Q: The target is the CRISPR-associated endoribonuclease Cas2 from Cytophagales: MPYFIAVYDVNQKRVGKMLKLFRRYLTWIQNSVFEGELTEAQYQRLRHEANMLMEEGDGVVIYRMREERYHERHVLGVDKGKPQRFL

The starting binder is a nanobody: QVQLVESGGGLVQAGGSLRLSCAASGSSSIFDFMGWYRQAPGKQREVVATSDEDGIPYYADSVKGRFTISRDNDKNTVDLQMNNLKPEDTADYYCRAIRQISPLRNSIYWGQGTQVTVSS

Modelled complex:
């Protein structure tokens, strides 16, 4: 199942809505950074919903990794995501 | 500069069909998203349908099964086929396009709109 890391930079007026959107799909890491697994359908839905919220100057970047087991996670701060031990 | 021009609006009876078309000029690059929004008098603008660069669509629940979005990246167009139209579909319809200019910055473009009136 593909693993995703998402980052957004949006106007303060829209930060709350964008945060609520991403929390429905991904795990909140810090600030405007999220990660987790998505099905293809969930990924497409998130992409479209994020696009619908954006206004001029806003941005969203979503990194897609083909397999989560090749993902290494190094946390240097507060970890709000799931533990990254895949045994 | 990028301009979006809508066409295909008009007056139609309930149960009828219309095809809206939006052509983008001033750019040879494809857009990351193109879509259709509408605004009825006294209401907020709402999404109708959007398409990503690969043609994967998203539809508002109120139009699923009745409307079909399609795009042609070679012509830089996005069309909305509207079937089984209802009076509540009456609105100004706007084309919207998004192009990513850097990883965390997008340019957003709007057309001037085309009026759709559905009479009972």
């Amino acid at each position: 199942m593909p693993y995703f890391i998402a980052v957004y930079d949006v106007n303060q007026k829209r930060v709350g809505k964008m945060l609520k959107l991403f929390r429905r799909y991904l795990t909140w890491i810090q600030n405007s950074v999220f990660e987790g697994e998505l099905t293809e359908a969930q990924y497409q839905r998130l992409r479209h919903e994020a696009n619908m919220l954006m206004e001029e100057g806003d941005g969203v970047v979503i990194y897609r990794m083909r397999e989560e087991r090749y993902h290494e996670r190094h946390v240097l701060g507060v970890d709000k995501g799931k533990p990254q031990r895949f045994l | 500069q990028v301009q979006l021009v809508e066409s295909g609006g008009g007056l139609v009876q309930a149960g009828g069909s219309l095809r809206l078309s939006c052509a983008a000029s001033g750019s040879s690059s494809i857009f990351d998203f193109m879509g259709w929004y509408r605004q009825a008098p006294g209401k907020q603008r709402e999404v109708v349908a959007t398409s990503d660069e690969d043609g994967i669509p998203y539809y508002a629940d109120s139009v699923k099964g009745r409307f079909t979005i399609s795009r042609d990246n070679d012509k830089n167009t996005v069309d909305l086929q509207m079937n089984n139209l209802k009076p509540e579909d009456t609105a100004d319809y706007y084309c919207r396009a998004i192009r990513q200019i850097s990883p965390l910055r997008n340019s957003i473009y709007w057309g001037q709109g085309t009026q759709v009136t559905v009479s009972s």

How does it sit?

A: All structures and binding effects here are computed estimates, untested by experiment. Numbering runs sequentially along each chain, not by an antibody scheme.

The binder's F33 in CDR1, V47 in the framework and several CDR2 residues cover a target helix bearing Q44, R47, H48, N51 and M52. CDR3 follows the target's M54–E56 loop and the next strand, reaching a neighbouring strand at V7–D9.

Q: What does D52N do in the binder's CDR2?

A: Predicted binding is essentially unchanged. The aspartate forms a salt bridge with target R47, while the neutral asparagine hydrogen-bonds to target Q44, apparently an even trade. The starting design stays.

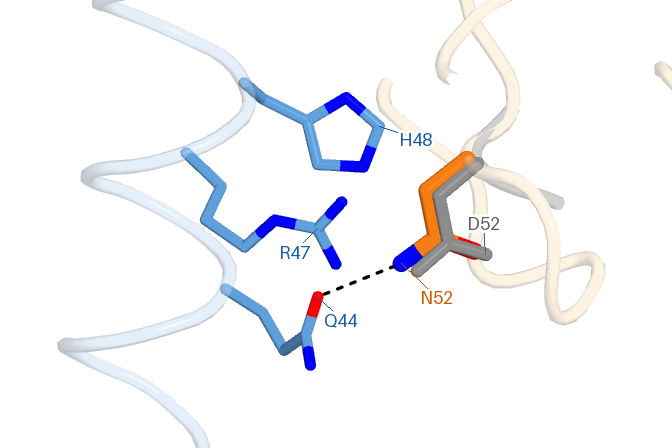
Binder D52N beside target Q44, R47 and H48, with the old side chain gray, the new one orange and target residues blue. In every panel, a dashed line is a polar contact in that particular model; a bond that most other predictions lack is treated as absent in the text.

Q: And D52E?

A: This mutant is predicted to bind far worse, and it has no reliable pose. Glutamate keeps the charge that pairs with target R47 but is longer. Since asparagine is tolerated, length probably matters more here than charge.

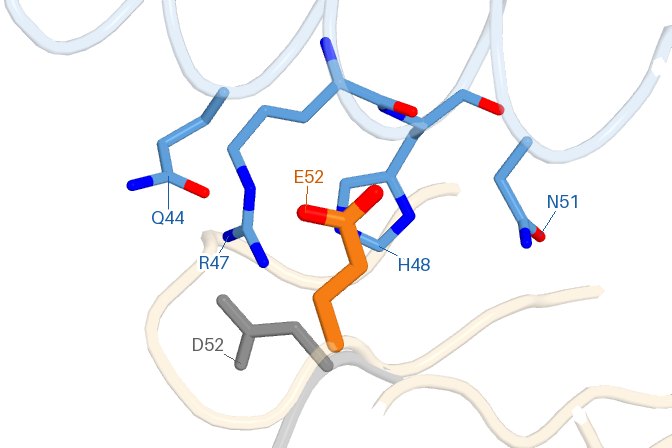
Binder D52E, laid onto the earlier design's pose, with target Q44, R47, H48 and N51.

Q: What about N106S in CDR3?

A: The modelled interface improves, making this the best design so far. Serine keeps asparagine's hydrogen bonds to the backbone of target G57 and D58. Nearby, binder I98 gains packing against target M54, and binder S107 a hydrogen bond to target E56. The smaller side chain may let CDR3 settle more closely.

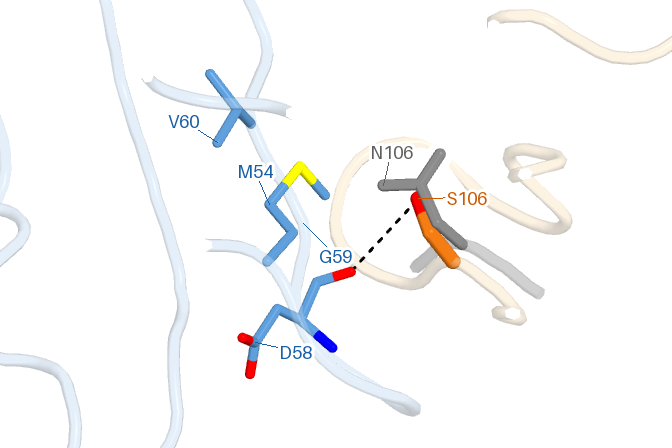
Binder N106S with target M54, D58, G59 and V60.

Q: With S106 in place, how does F33L in CDR1 fare?

A: It is predicted to bind far worse. The phenylalanine ring lies against target R47, H48 and N51, whereas the leucine mutant cannot be placed with confidence. Hydrophobicity alone seems insufficient on this polar stretch of helix.

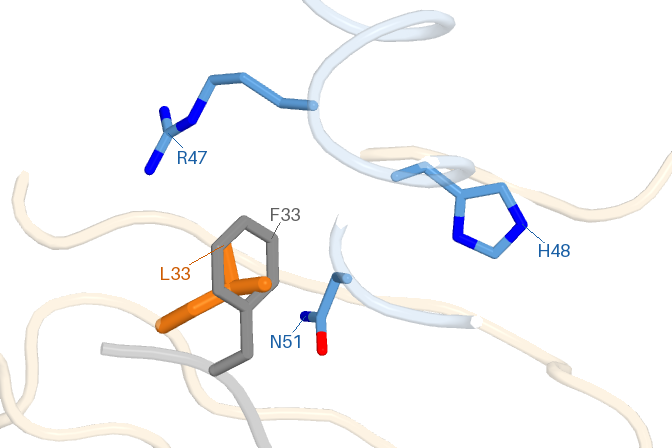
Binder F33L with target R47, H48 and N51.

Q: And F33I?

A: Again the modelled interface deteriorates sharply, with no dependable pose. Like leucine, isoleucine lacks a flat face to lay against target R47, H48 and N51, which may be the difficulty. F33 stays.

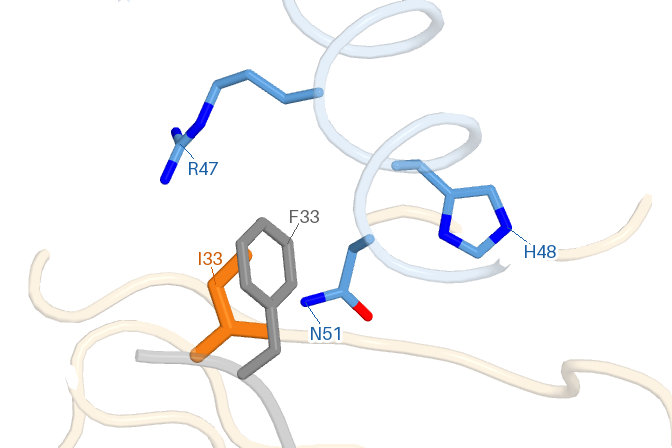
Binder F33I with target R47, H48 and N51.

Q: What happens with R105K in CDR3?

A: Predicted binding hardly moves. Both side chains are long and positive, and either residue rests against target G57, so arginine's particular head group seems unnecessary. The substitution is not kept.

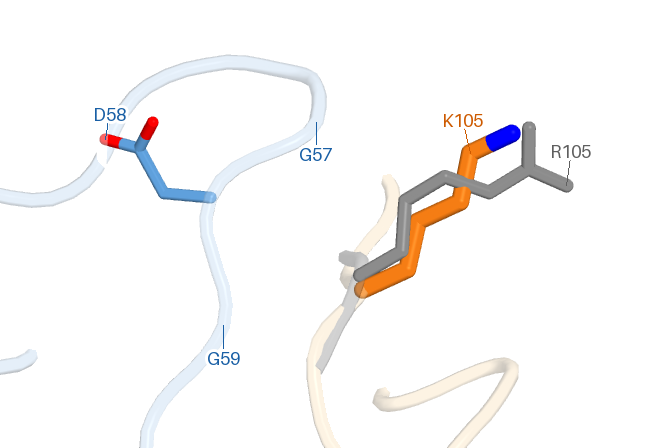
Binder R105K with target G57, D58 and G59.

Q: Suppose D52N is combined with Q100R in CDR3?

A: The pair is predicted to bind better and becomes the best design so far. Binder N52 again trades the salt bridge with target R47 for a hydrogen bond to Q44. Binder Q100 only grazes target V60 and V61, while the longer arginine hydrogen-bonds to the V60 backbone. D52N alone makes little difference in the starting design, which points toward R100, but Q100R is not assessed alone.

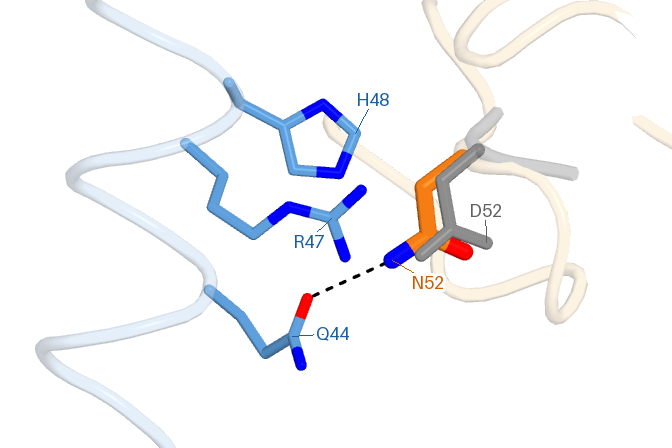
Binder D52N with target Q44, R47 and H48.

Q: Building on that, what about F33W with R100W?

A: The modelled interface deteriorates severely. No credible pose emerges to replace the one where binder F33 covers the target helix and R100 bonds to the target's V60 backbone. Tryptophan's bulk could be troublesome at either site, and this mutant cannot separate them.

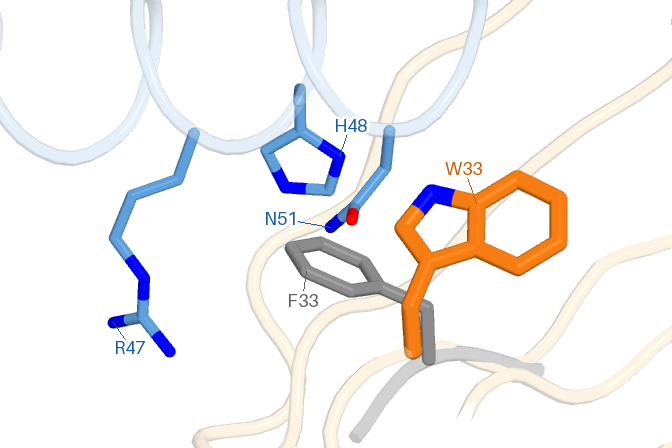
Binder F33W with target R47, H48 and N51.

Q: Does R105K behave differently in this background?

A: No, it is predicted to bind about as well as the best design so far. Lysine keeps the contact with target G57, and binder S106 adds a hydrogen bond to the target's D58 backbone without evident benefit. R105 remains.

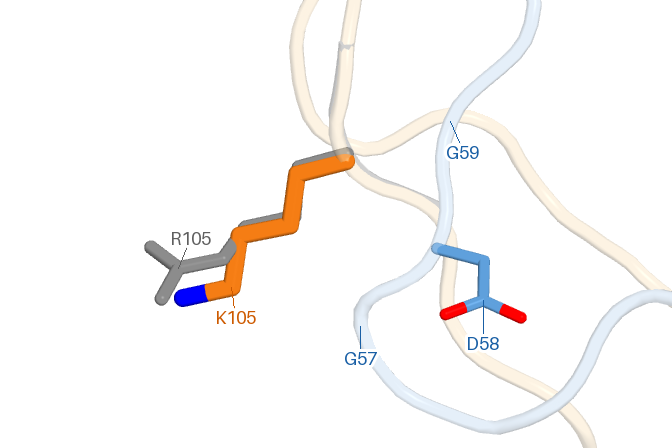
Binder R105K with target G57, D58 and G59.

Q: What does R100Y do on its own?

A: This mutant is predicted to bind much worse. Tyrosine hydrogen-bonds to target N51 instead of the V60 backbone. Binder I98 shifts from target M54 to N51, binder R96 loses a hydrogen bond to N51, and binder F33 loses touch with target R47. The rigid ring may unsettle its neighbours, and an added bond from binder S106 to target D58 does not compensate.

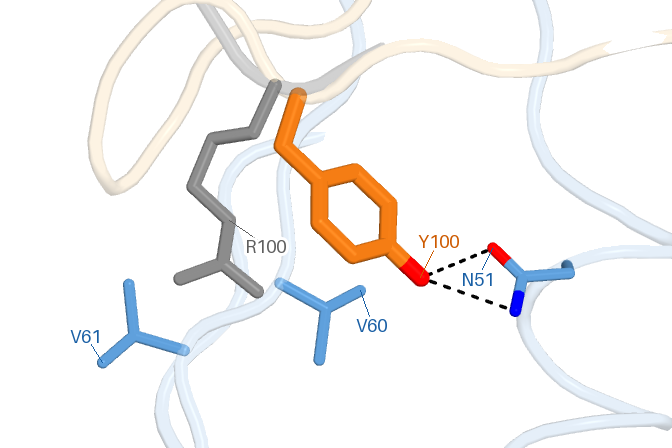
Binder R100Y with target N51, V60 and V61.

Q: How does F33Q fare?

A: The modelled interface deteriorates, though less than with leucine or isoleucine in their earlier background. Of the ring's partners, glutamine keeps only target N51. Binder N52 picks up target H48 and binder D54 forms a salt bridge with target R47, but binder R96 loses a bond to target N51 and I98 leaves target M54. The exchange appears unfavourable overall.

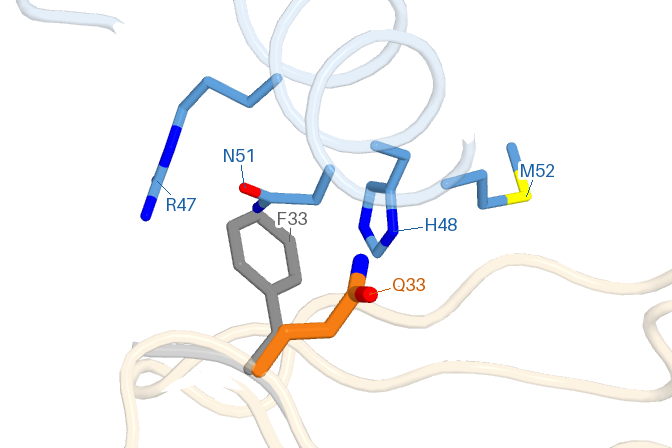
Binder F33Q with target R47, H48, N51 and M52.

Q: What about I108K in CDR3?

A: Far worse binding is predicted, and the mutant's placement is uncertain. Isoleucine packs against target E55 and E56, with a backbone hydrogen bond to E56. Lysine might look suited to those acidic residues, but a compact, branched shape may matter more than complementary charge.

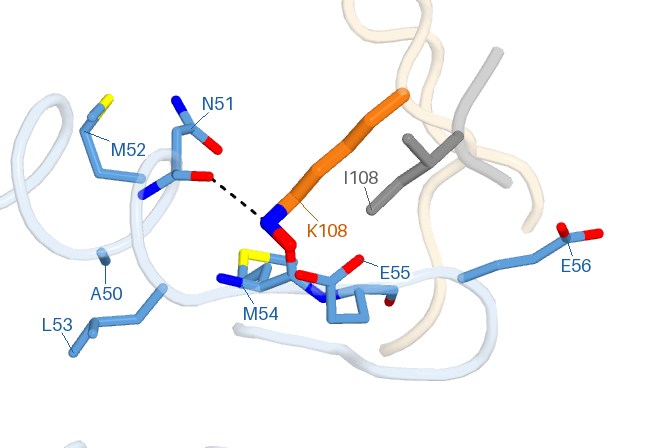
Binder I108K with the target stretch from A50 to E56.

Q: And L104V, in the same loop?

A: The modelled interface deteriorates greatly. Leucine nestles against target V7, Y8, D9 and V61, while valine merely brushes G57, D58 and G59. One carbon shorter, it probably cannot reach the patch that anchors this part of CDR3.

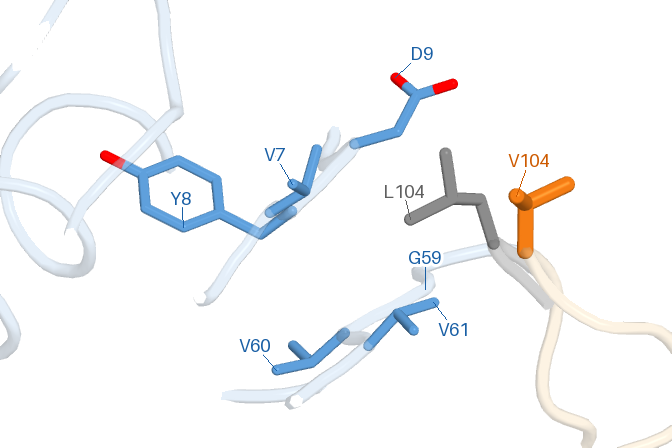
Binder L104V with target V7, Y8, D9, G59, V60 and V61.

Q: How does I108M compare with the best design so far?

A: It is predicted to bind far worse. Methionine keeps isoleucine's contacts and adds target M54, so local contacts do not explain the result. Elsewhere, target R47 exchanges binder F33 for binder N52 and D54, binder I98 moves from target M54 to N51, and binder R96 loses a bond to N51. As with lysine, a flexible, unbranched chain may support the loop poorly.

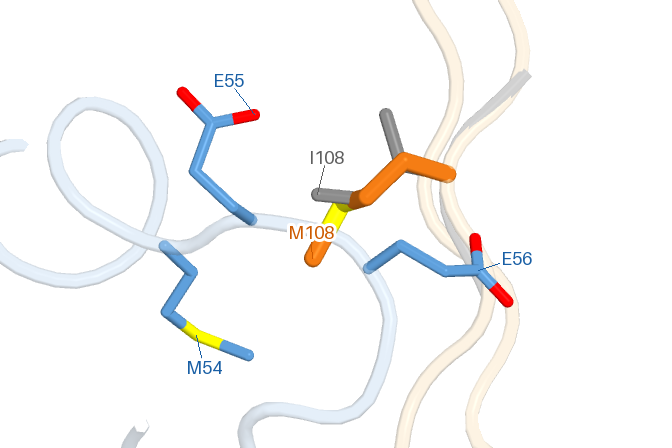
Binder I108M with target M54, E55 and E56.

Q: What does S106Y do?

A: Predicted binding is much worse. Tyrosine touches target M54 and G59 and bonds to the V60 backbone, but the backbone pairing with G57 disappears, leaving that with D58. Binder L104 also comes away from target V7, Y8 and D9. The large ring seems to gain its contacts by displacing that anchor.

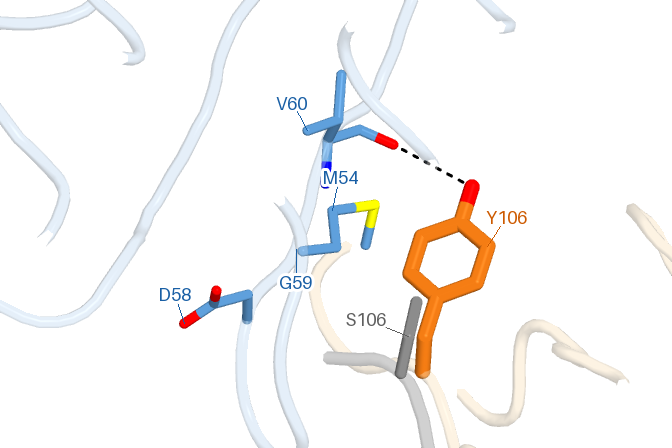
Binder S106Y with target M54, D58, G59 and V60.

Q: And Y58Q in CDR2?

A: The modelled interface deteriorates. Tyrosine spans target H48 and M52, while glutamine touches R45 and H48, leaving the hydrophobic M52 that a ring probably covers better. Binder F33 also loses target R47, binder R96 loses a bond to target N51, and binder I98 slides from target M54 to N51.

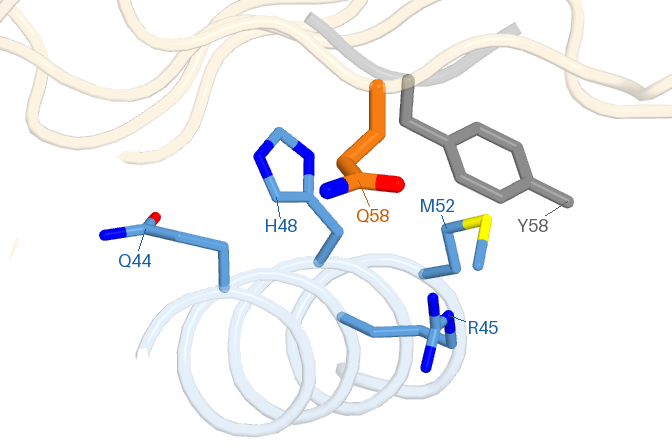
Binder Y58Q with target Q44, R45, H48 and M52.

Q: What happens with F33N?

A: Predicted binding stays about level, so F33 is retained. Asparagine touches only target N51, while binder N52 takes up the ring's other partners, R47 and H48. Binder I98 moves from target M54 to N51, binder R96 loses a bond to N51, and binder I108 loses packing on target E56. Glutamine causes similar changes yet fares worse, which the contacts do not clearly explain. Still, an aromatic ring is evidently not essential here.

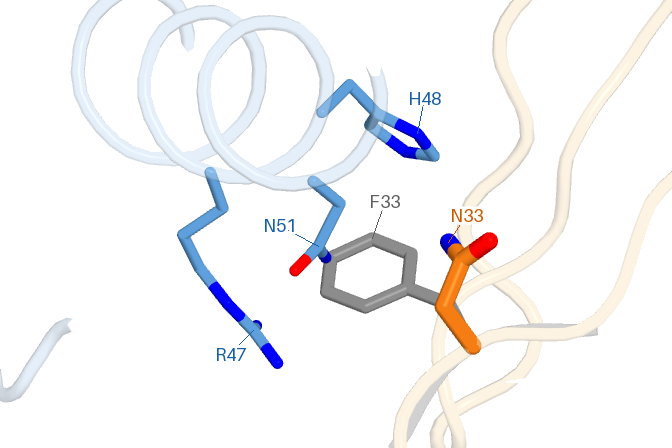
Binder F33N with target R47, H48 and N51.

Q: What about P103I together with S106G, both in CDR3?

A: The double mutant is predicted to bind far worse and yields no trustworthy pose. Binder P103 only skims target V60 and V61, while S106 pairs with the backbone of target G57 and D58. Removing proline and introducing glycine could each loosen the loop, so neither can be singled out.

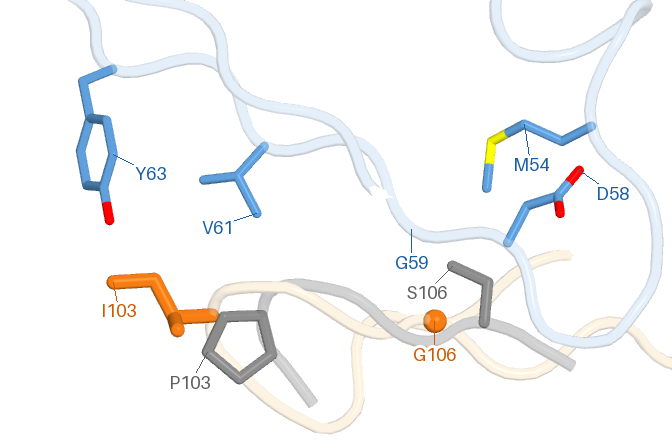
Binder S106G and P103I with target M54, D58, G59, V61 and Y63.

Q: And I98T in CDR3?

A: The modelled interface improves, and the substitution is kept. Isoleucine packs against target M54, whereas threonine hydrogen-bonds to target N51, and binder R96 gives up one of its bonds to that residue. Threonine keeps a branched shape and adds a hydroxyl, which plausibly suits the polar asparagine.

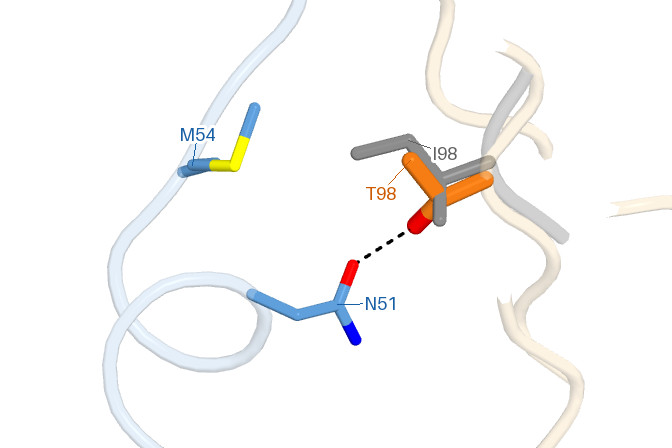
Binder I98T with target N51 and M54.

Q: Which design is best overall?

A: The one carrying D52N, I98T, Q100R and N106S. It has a confidently modelled interface and is predicted to bind far better than the start.

Its sequence is: QVQLVESGGGLVQAGGSLRLSCAASGSSSIFDFMGWYRQAPGKQREVVATSNEDGIPYYADSVKGRFTISRDNDKNTVDLQMNNLKPEDTADYYCRATRRISPLRSSIYWGQGTQVTVSS

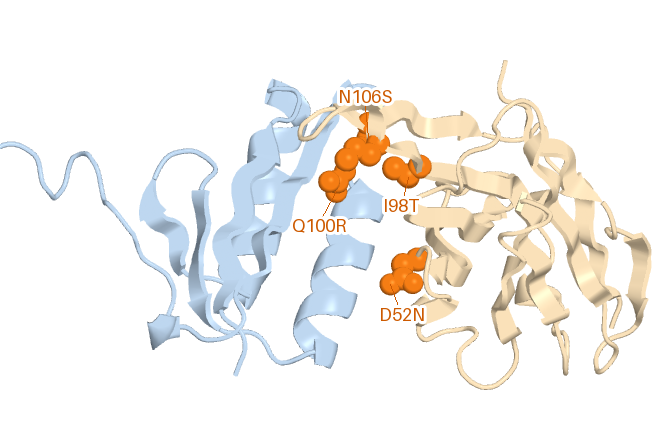
The final complex, with the target pale blue, the binder pale orange and side chains that differ from the start as orange spheres.

Q: What does this target want from a binder?

A: Along the target helix, the predictions favor binder Y58 over target H48 and M52, and F33 over R47, H48 and N51, with asparagine a tolerated alternative at 33. They favor a short polar residue at binder position 52, and threonine at 98 to bond with target N51. Binder V47, T50, E53, I56 and R96 also hold the helix, though none is varied.

Along the target's loop and strands, they favor leucine at binder position 104 to reach V7–D9, a small serine at 106 for backbone pairing with G57 and D58, and isoleucine at 108 against E55 and E56. Arginine is favored at 100, although its bond to target V60 is not evident in the final model. Position 105 accepts arginine or lysine.

The predictions argue against leucine, isoleucine or glutamine at binder position 33, glutamate at 52, glutamine at 58, tyrosine at 100 or 106, valine at 104, and long flexible chains at 108. Matching a charge or adding contacts seems to count for less than a shape that keeps CDR3 seated.